Student: The target is a DUF3301 domain-containing protein from Microbulbifer: MYYSLGDLIWIFLLALPAWYFWAGMAAKDRVRKIVKDHCMKTGVQLLDDTVMLDRTRIKRDRHGQLRIQRRYEFEFTSTGERRYEGFAVLHGQRITQIQLSPFHLD

The starting binder is an antibody Fv, numbered sequentially along each chain: VH: QVQLVQSGAEVKKPGASVKVSCKASGYSFLFNYLNWMRQAPGQGLEWMGWILPYDGETAYADKFQGRVTFTLDTSISTAYMELSRLRSDDTAVYYCARLIFLKDEDIIDKWGQGTLVTVSS VL: DVVMTQSPLSLPVTLGQPASISCRSSQSLVDIDGINQLHWYLQKPGQSPQLLIYLVSNRDWGVPDRFSGSGSGTDFTLKISRVEAEDVGVYYCMQDLQLPLTFGQGTKLEIK

Predicted starting complex, target first:
Amino acid sequence: MYYSLGDLIWIFLLALPAWYFWAGMAAKDRVRKIVKDHCMKTGVQLLDDTVMLDRTRIKRDRHGQLRIQRRYEFEFTSTGERRYEGFAVLHGQRITQIQLSPFHLD
Amino acid sequence: QVQLVQSGAEVKKPGASVKVSCKASGYSFLFNYLNWMRQAPGQGLEWMGWILPYDGETAYADKFQGRVTFTLDTSISTAYMELSRLRSDDTAVYYCARLIFLKDEDIIDKWGQGTLVTVSS
Amino acid sequence: DVVMTQSPLSLPVTLGQPASISCRSSQSLVDIDGINQLHWYLQKPGQSPQLLIYLVSNRDWGVPDRFSGSGSGTDFTLKISRVEAEDVGVYYCMQDLQLPLTFGQGTKLEIK
Repeated sequence: MYYSLGDLIWIFLLALPAWYFWAGMAAKDRVRKIVKDHCMKTGVQLLDDTVMLDRTRIKRDRHGQLRIQRRYEFEFTSTGERRYEGFAVLHGQRITQIQLSPFHLD
Repeated sequence: QVQLVQSGAEVKKPGASVKVSCKASGYSFLFNYLNWMRQAPGQGLEWMGWILPYDGETAYADKFQGRVTFTLDTSISTAYMELSRLRSDDTAVYYCARLIFLKDEDIIDKWGQGTLVTVSS
Repeated sequence: DVVMTQSPLSLPVTLGQPASISCRSSQSLVDIDGINQLHWYLQKPGQSPQLLIYLVSNRDWGVPDRFSGSGSGTDFTLKISRVEAEDVGVYYCMQDLQLPLTFGQGTKLEIK
């Protein structure tokens, strides 16, 4: 069985968007898990459905390699009465920043 | 208040090791890279490397590779820089400094007070 | 390694006069997103360095507006419109585009 040049081009054109979406979903799941763990250790609760990709850029990481940088915003609560905002930065597959806005503790 | 408080001055003999501590407070220790720099007397600044406290990932400048080790005690928000096989030209003030995310870029913004390490025979 | 070259290395200035410090890199400091990775630090006598200007032209919190930065690519300039006594110290440019992070030699600003 032989693949034509047109077949290879179409496979490539479909594979790139699929890879992009898969990588984005995997990154979001990873960010959600780590942010949830950090919130729990800080004594607050992540609102799981609020994790959203805010920004995607191509940047050099802290070792000089080109990686996709993704910034996620999320919301959390300390007592359930009020929502606070935070963000996380994913550089490639590594979390490089998590920041929580000021909040009241229980 | 963001603070980086370093250990006190040390005097060492050639061939010994020194371990400088840097205690962080007022910010998220785990998710901000911590840099180490040094400044020989009357000289400029030299970058030694960095560590991310969250997972212990490090980078060392080639000049120090094999002699410097960055370690952590995350329970007390403290980072350590150990420099081995000291020479007289390692006499310098050693600084820790945090990397923070500003305008979507990583920027060194806060420095410790510095630790003078003197190597003399 | 990226070599950062400052000029002048010594800058005696009369109070109230303007001052200008040049920083030149051996390679372009423009990142893939068009942003120049050049920062300025001030080390006052007996103190650790402090951030002054980041990303060429942005003043850090609490930095007076008499400080300004400009430039792109390989040539950058820090300007002080009117020098005050508190501005005495050594000024460093620094690049963080590539490892290792590198600093200029420093420019010592003194009051005449």

Where do they meet?

Tutor: Mostly on the target's strands and a loop. The site mixes basic residues, including Arg57, Lys59, Arg62 and Arg94, with hydrophobic ones such as Phe87, Val89, Ile95 and Ile98. All structures and effects on binding here are computed predictions, not laboratory measurements.

Student: What does heavy F31N do in CDR-H1?

Tutor: It is expected to hurt. Heavy Phe31 rests against target His38, Ile95, Gln97 and Ile98, whereas the asparagine variant cannot be placed reliably. A small polar amide probably covers this largely nonpolar patch poorly.

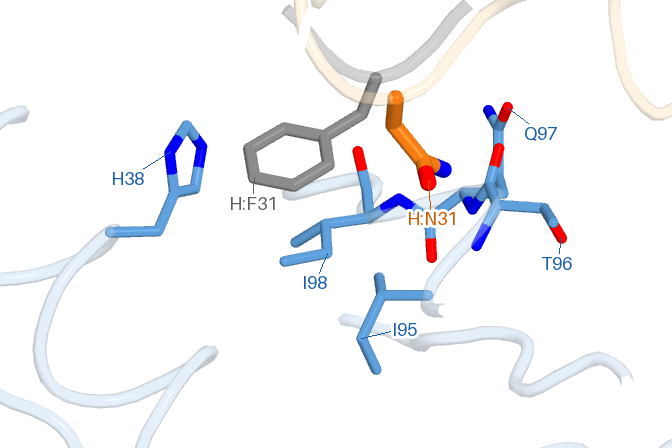
Heavy F31N overlaid on the starting pose, with the old side chain gray, the new one orange, and target His38, Ile95, Gln97 and Ile98 blue. Only one of the repeated predictions is pictured each time, with dashes for its possible hydrogen bonds; a bond that most other predictions lack is treated as absent in the text.

Student: And heavy F31L?

Tutor: The calculation disfavors it too, and yields no trustworthy pose. Leucine is hydrophobic, so the patch may need the ring's breadth or flatness as well.

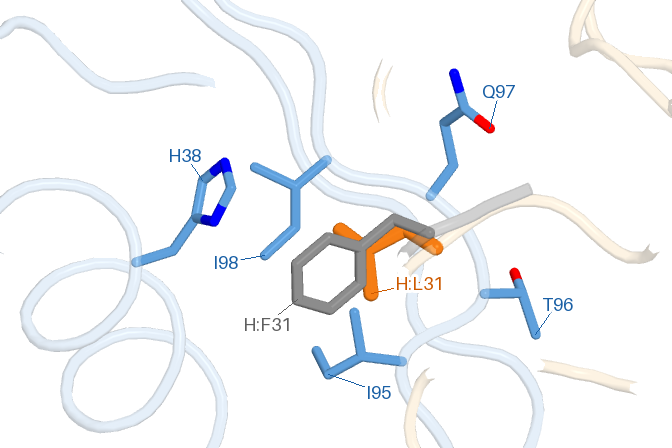
Heavy F31L overlaid on the starting pose, beside target His38, Ile95 and Ile98.

Student: What about light L97Y in CDR-L3?

Tutor: It scores about level with the start, so leucine stays. Either side chain only grazes target Arg60, which suggests that this position contributes little.

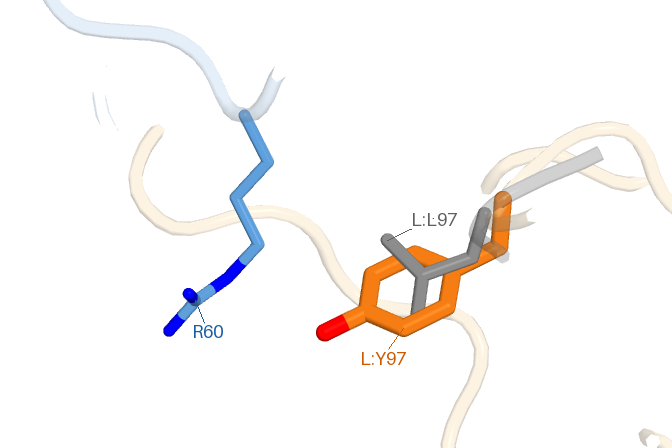
Light L97Y near target Arg60.

Student: How does heavy D55N in CDR-H2 fare?

Tutor: It is inferior by the score. Heavy Asp55 forms a salt bridge with target Arg94, and with asparagine the binding arrangement becomes uncertain. Since the two are nearly the same size, the missing charge is the likely cause.

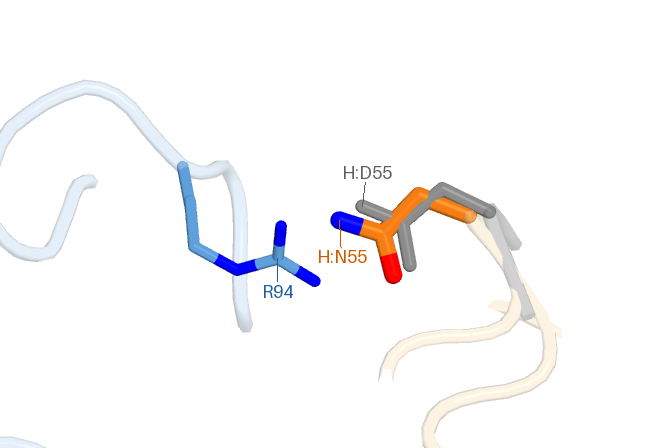
Heavy D55N overlaid on the starting pose, beside target Arg94.

Student: What happens with light D33F in CDR-L1?

Tutor: This substitution is disfavored. Light Asp33 pairs with target Arg57 and Lys59, and phenylalanine cannot form those salt bridges. That plausibly explains the result, though the variant's pose is too doubtful to interpret.

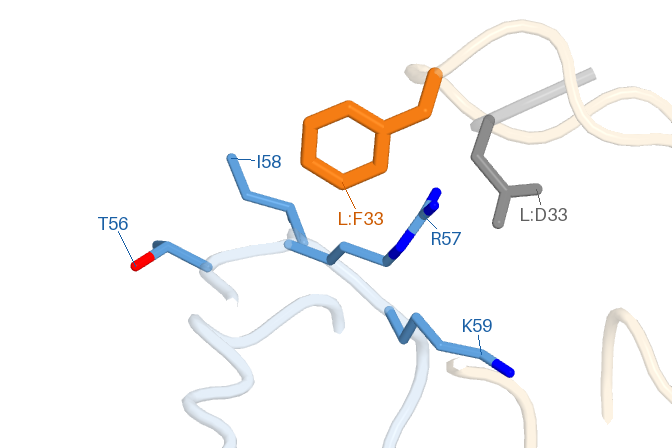
Light D33F with target Arg57, Ile58 and Lys59.

Student: And heavy Y54S, back in CDR-H2?

Tutor: The modelled interface improves, making this the current lead. Heavy Tyr54 lies against target Ile34, while serine merely brushes target Ile95. Elsewhere, heavy Phe31 gains a hydrogen bond to target Ile98, backbone to backbone, and heavy Leu52 meets target Arg94, although heavy Asp106 loses its salt bridge to target Arg62. Removing the bulky ring may let neighboring residues settle closer.

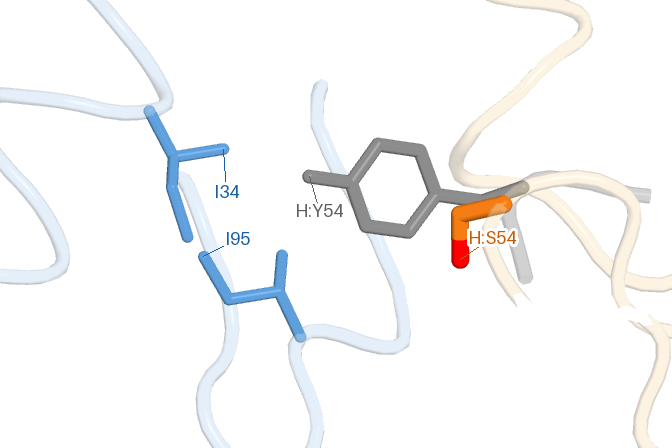
Heavy Y54S with target Ile34 and Ile95.

Student: With that serine in place, what does heavy F101I do in CDR-H3?

Tutor: It is inferior to the current lead. Heavy Phe101 spreads across target Gln69, Phe87, Val89 and Gln97, and no dependable pose emerges with isoleucine. A shorter, branched side chain presumably cannot span that surface.

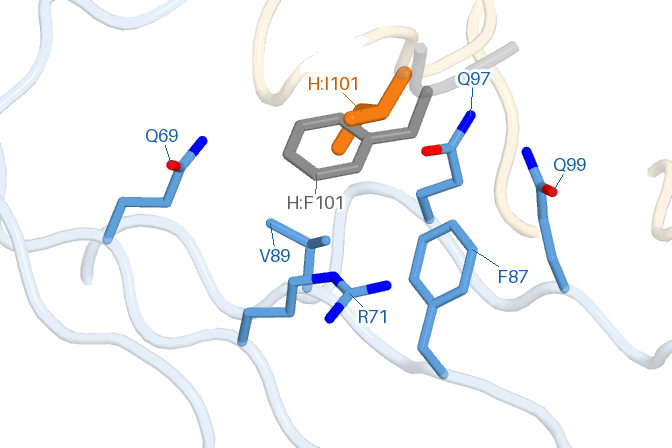
Heavy F101I among target Gln69, Phe87, Val89 and Gln97.

Student: What about heavy F31D?

Tutor: The calculation strongly disfavors it. In the current lead, heavy Phe31 contacts target Ile34, His38, Ile95 and Ile98, besides making its backbone hydrogen bond. The aspartate variant has no clear placement. Burying a charge among isoleucines is probably costly, on top of losing the ring.

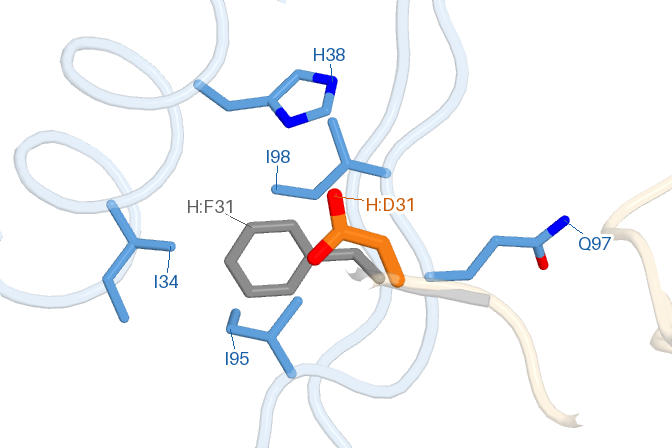
Heavy F31D with target Ile34, His38, Ile95 and Ile98.

Student: How does heavy E57D in CDR-H2 compare?

Tutor: It is superior by the score, so the current lead becomes heavy Y54S/E57D. Both acids lie against target His63 and Arg94, hydrogen bonding to the first and forming a salt bridge with the second, so local contacts don't explain the gain.

The shorter side chain may shift the overall fit. Heavy Phe31 adds a backbone hydrogen bond with target Gln97, heavy Asp55 packs against target Arg94, and heavy Leu99 against target Arg62. Meanwhile, heavy Asp104 loses its packing and salt bridge with target Arg57.

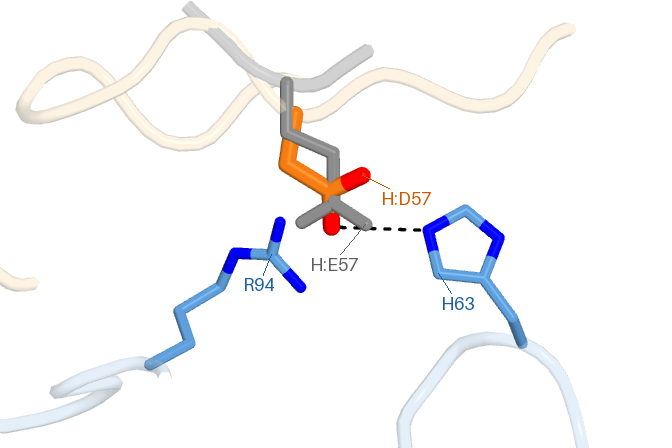
Heavy E57D beside target His63 and Arg94.

Student: What comes of heavy D106W in CDR-H3?

Tutor: The modelled interface deteriorates. In the current lead, heavy Asp106 again has its salt bridge to target Arg62, which tryptophan trades for packing against target Arg62 and Thr96. Light Asp96 picks up a bridge to that arginine and heavy Phe31 gains contact with target Gln97, but heavy Ile100 parts from target Gln99. A compact acid seems to suit this spot better than a large ring.

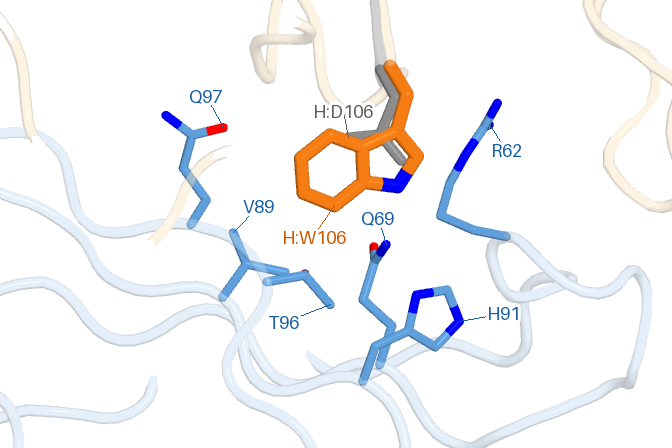
Heavy D106W with target Arg62, Thr96 and nearby residues.

Student: And light L101D in CDR-L3?

Tutor: The score is essentially unchanged, and the substitution is not kept. Leucine hardly reaches target Arg62, whereas aspartate forms a salt bridge with it. Heavy Asp104 also regains its bridge to target Arg57, but heavy Asp106 loses its own to target Arg62. That arginine may simply be exchanging partners.

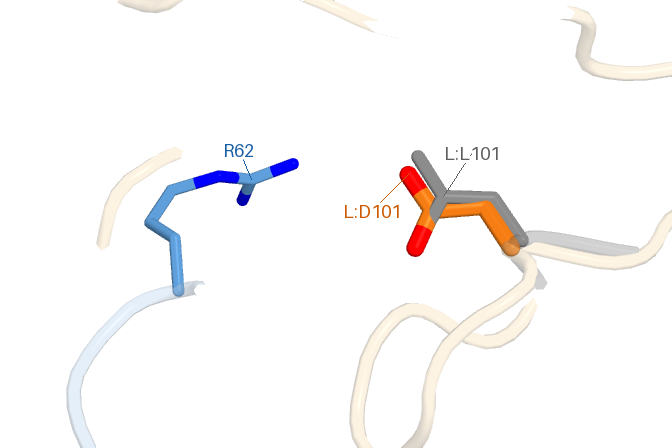
Light L101D near target Arg62.

Student: What does heavy D57N do?

Tutor: It is expected to hurt. Asparagine still touches target Arg94 but loses the salt bridge, along with the hydrogen bond and packing at target His63. Heavy Asp104 recovers its bridge to target Arg57, apparently without making up the difference.

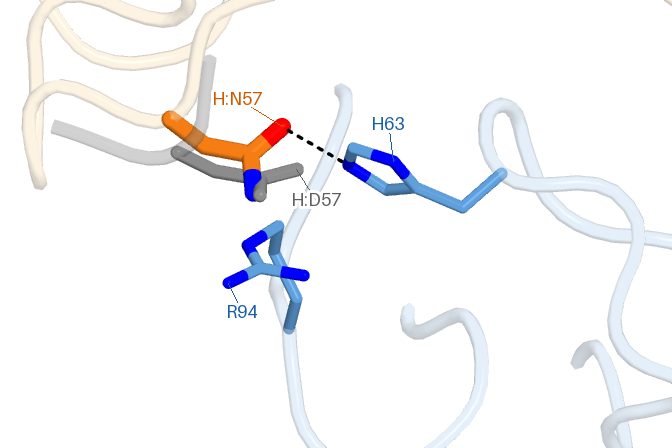
Heavy D57N beside target His63 and Arg94.

Student: And heavy D57Q?

Tutor: Glutamine is also inferior. It likewise keeps only the packing against target Arg94. In addition, heavy Asp55 stops packing on that residue, and heavy Asp106 loses its bridge to target Arg62. Both amides lack contacts that both acids make, which points to charge being important here.

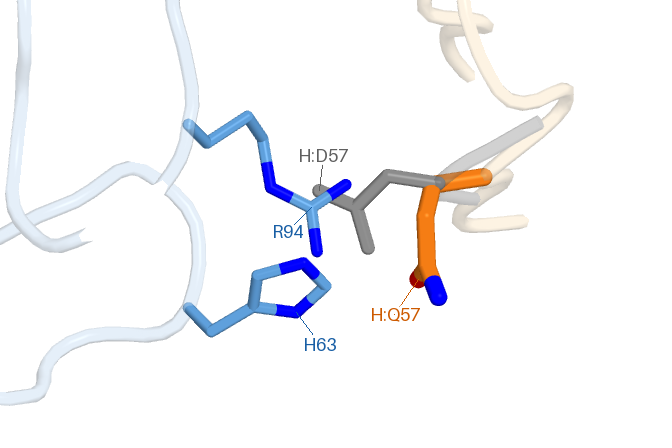
Heavy D57Q beside target His63 and Arg94.

Student: How about heavy D55W?

Tutor: The modelled interface deteriorates sharply. Tryptophan lies against target Arg94 without aspartate's salt bridge, and heavy Leu52 loses contact with that arginine. Together with heavy D55N, this suggests a need for negative charge, with bulk perhaps adding a penalty.

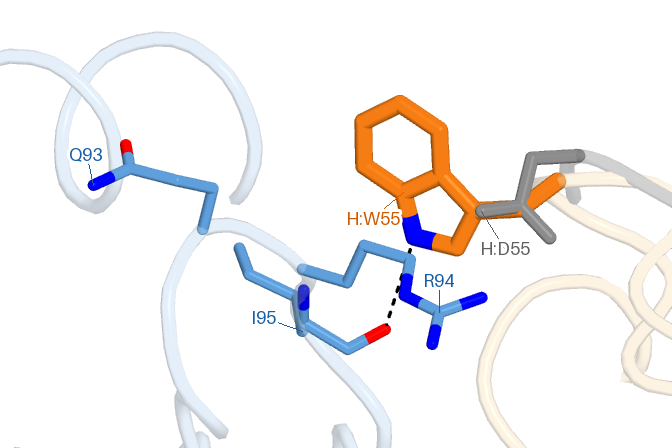
Heavy D55W with target Gln93, Arg94 and Ile95.

Student: What happens with heavy W50F in CDR-H2?

Tutor: The calculation favors it, and it joins the current lead. Tryptophan contacts target Arg62, while phenylalanine contacts both target Arg62 and His63. New salt bridges link heavy Asp104 to target Arg71 and light Asp96 to target Arg62, and light Asp33 now packs against target Lys59. The smaller ring may accommodate the target loop more snugly.

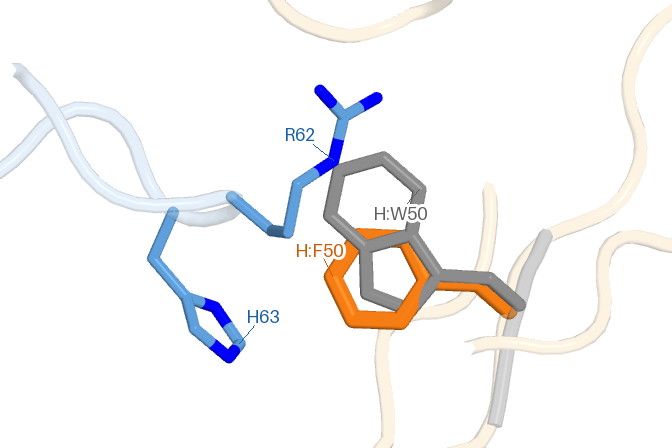
Heavy W50F beside target Arg62 and His63.

Student: Which design is best overall?

Tutor: Heavy W50F/Y54S/E57D, with the light chain unchanged. It is far superior to the start by the score, and its predicted interface is moderately confident. Its sequence is: VH: QVQLVQSGAEVKKPGASVKVSCKASGYSFLFNYLNWMRQAPGQGLEWMGFILPSDGDTAYADKFQGRVTFTLDTSISTAYMELSRLRSDDTAVYYCARLIFLKDEDIIDKWGQGTLVTVSS VL: DVVMTQSPLSLPVTLGQPASISCRSSQSLVDIDGINQLHWYLQKPGQSPQLLIYLVSNRDWGVPDRFSGSGSGTDFTLKISRVEAEDVGVYYCMQDLQLPLTFGQGTKLEIK

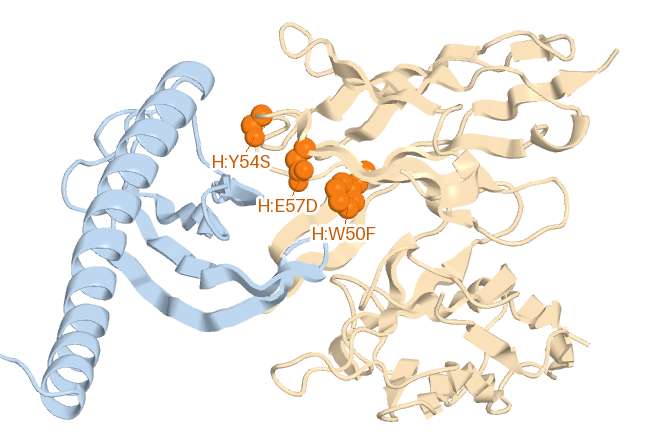
The whole complex, with the target pale blue, the binder pale orange and the heavy W50F/Y54S/E57D side chains as orange spheres.

Student: So what does this target want from a binder?

Tutor: The predictions favor aromatic rings on its hydrophobic patches and acids facing its basic residues. Heavy Phe31 covers target Ile34, His38, Ile95 and Ile98, while heavy Phe101 covers target Phe87 and Val89, and both make backbone hydrogen bonds to target Gln97. Heavy Asp55 and Asp57 pair with target Arg94, heavy Asp106 with target Arg62, and light Asp33 with target Arg57 and Lys59.

In heavy CDR-H2, the predictions prefer smaller side chains than the starting ones at three positions: Phe50, Ser54 and Asp57. They argue against replacing heavy Phe31 or Phe101 with aliphatic residues, putting a small polar or acidic residue at heavy position 31, and exchanging those paired acids for amides or bulky rings.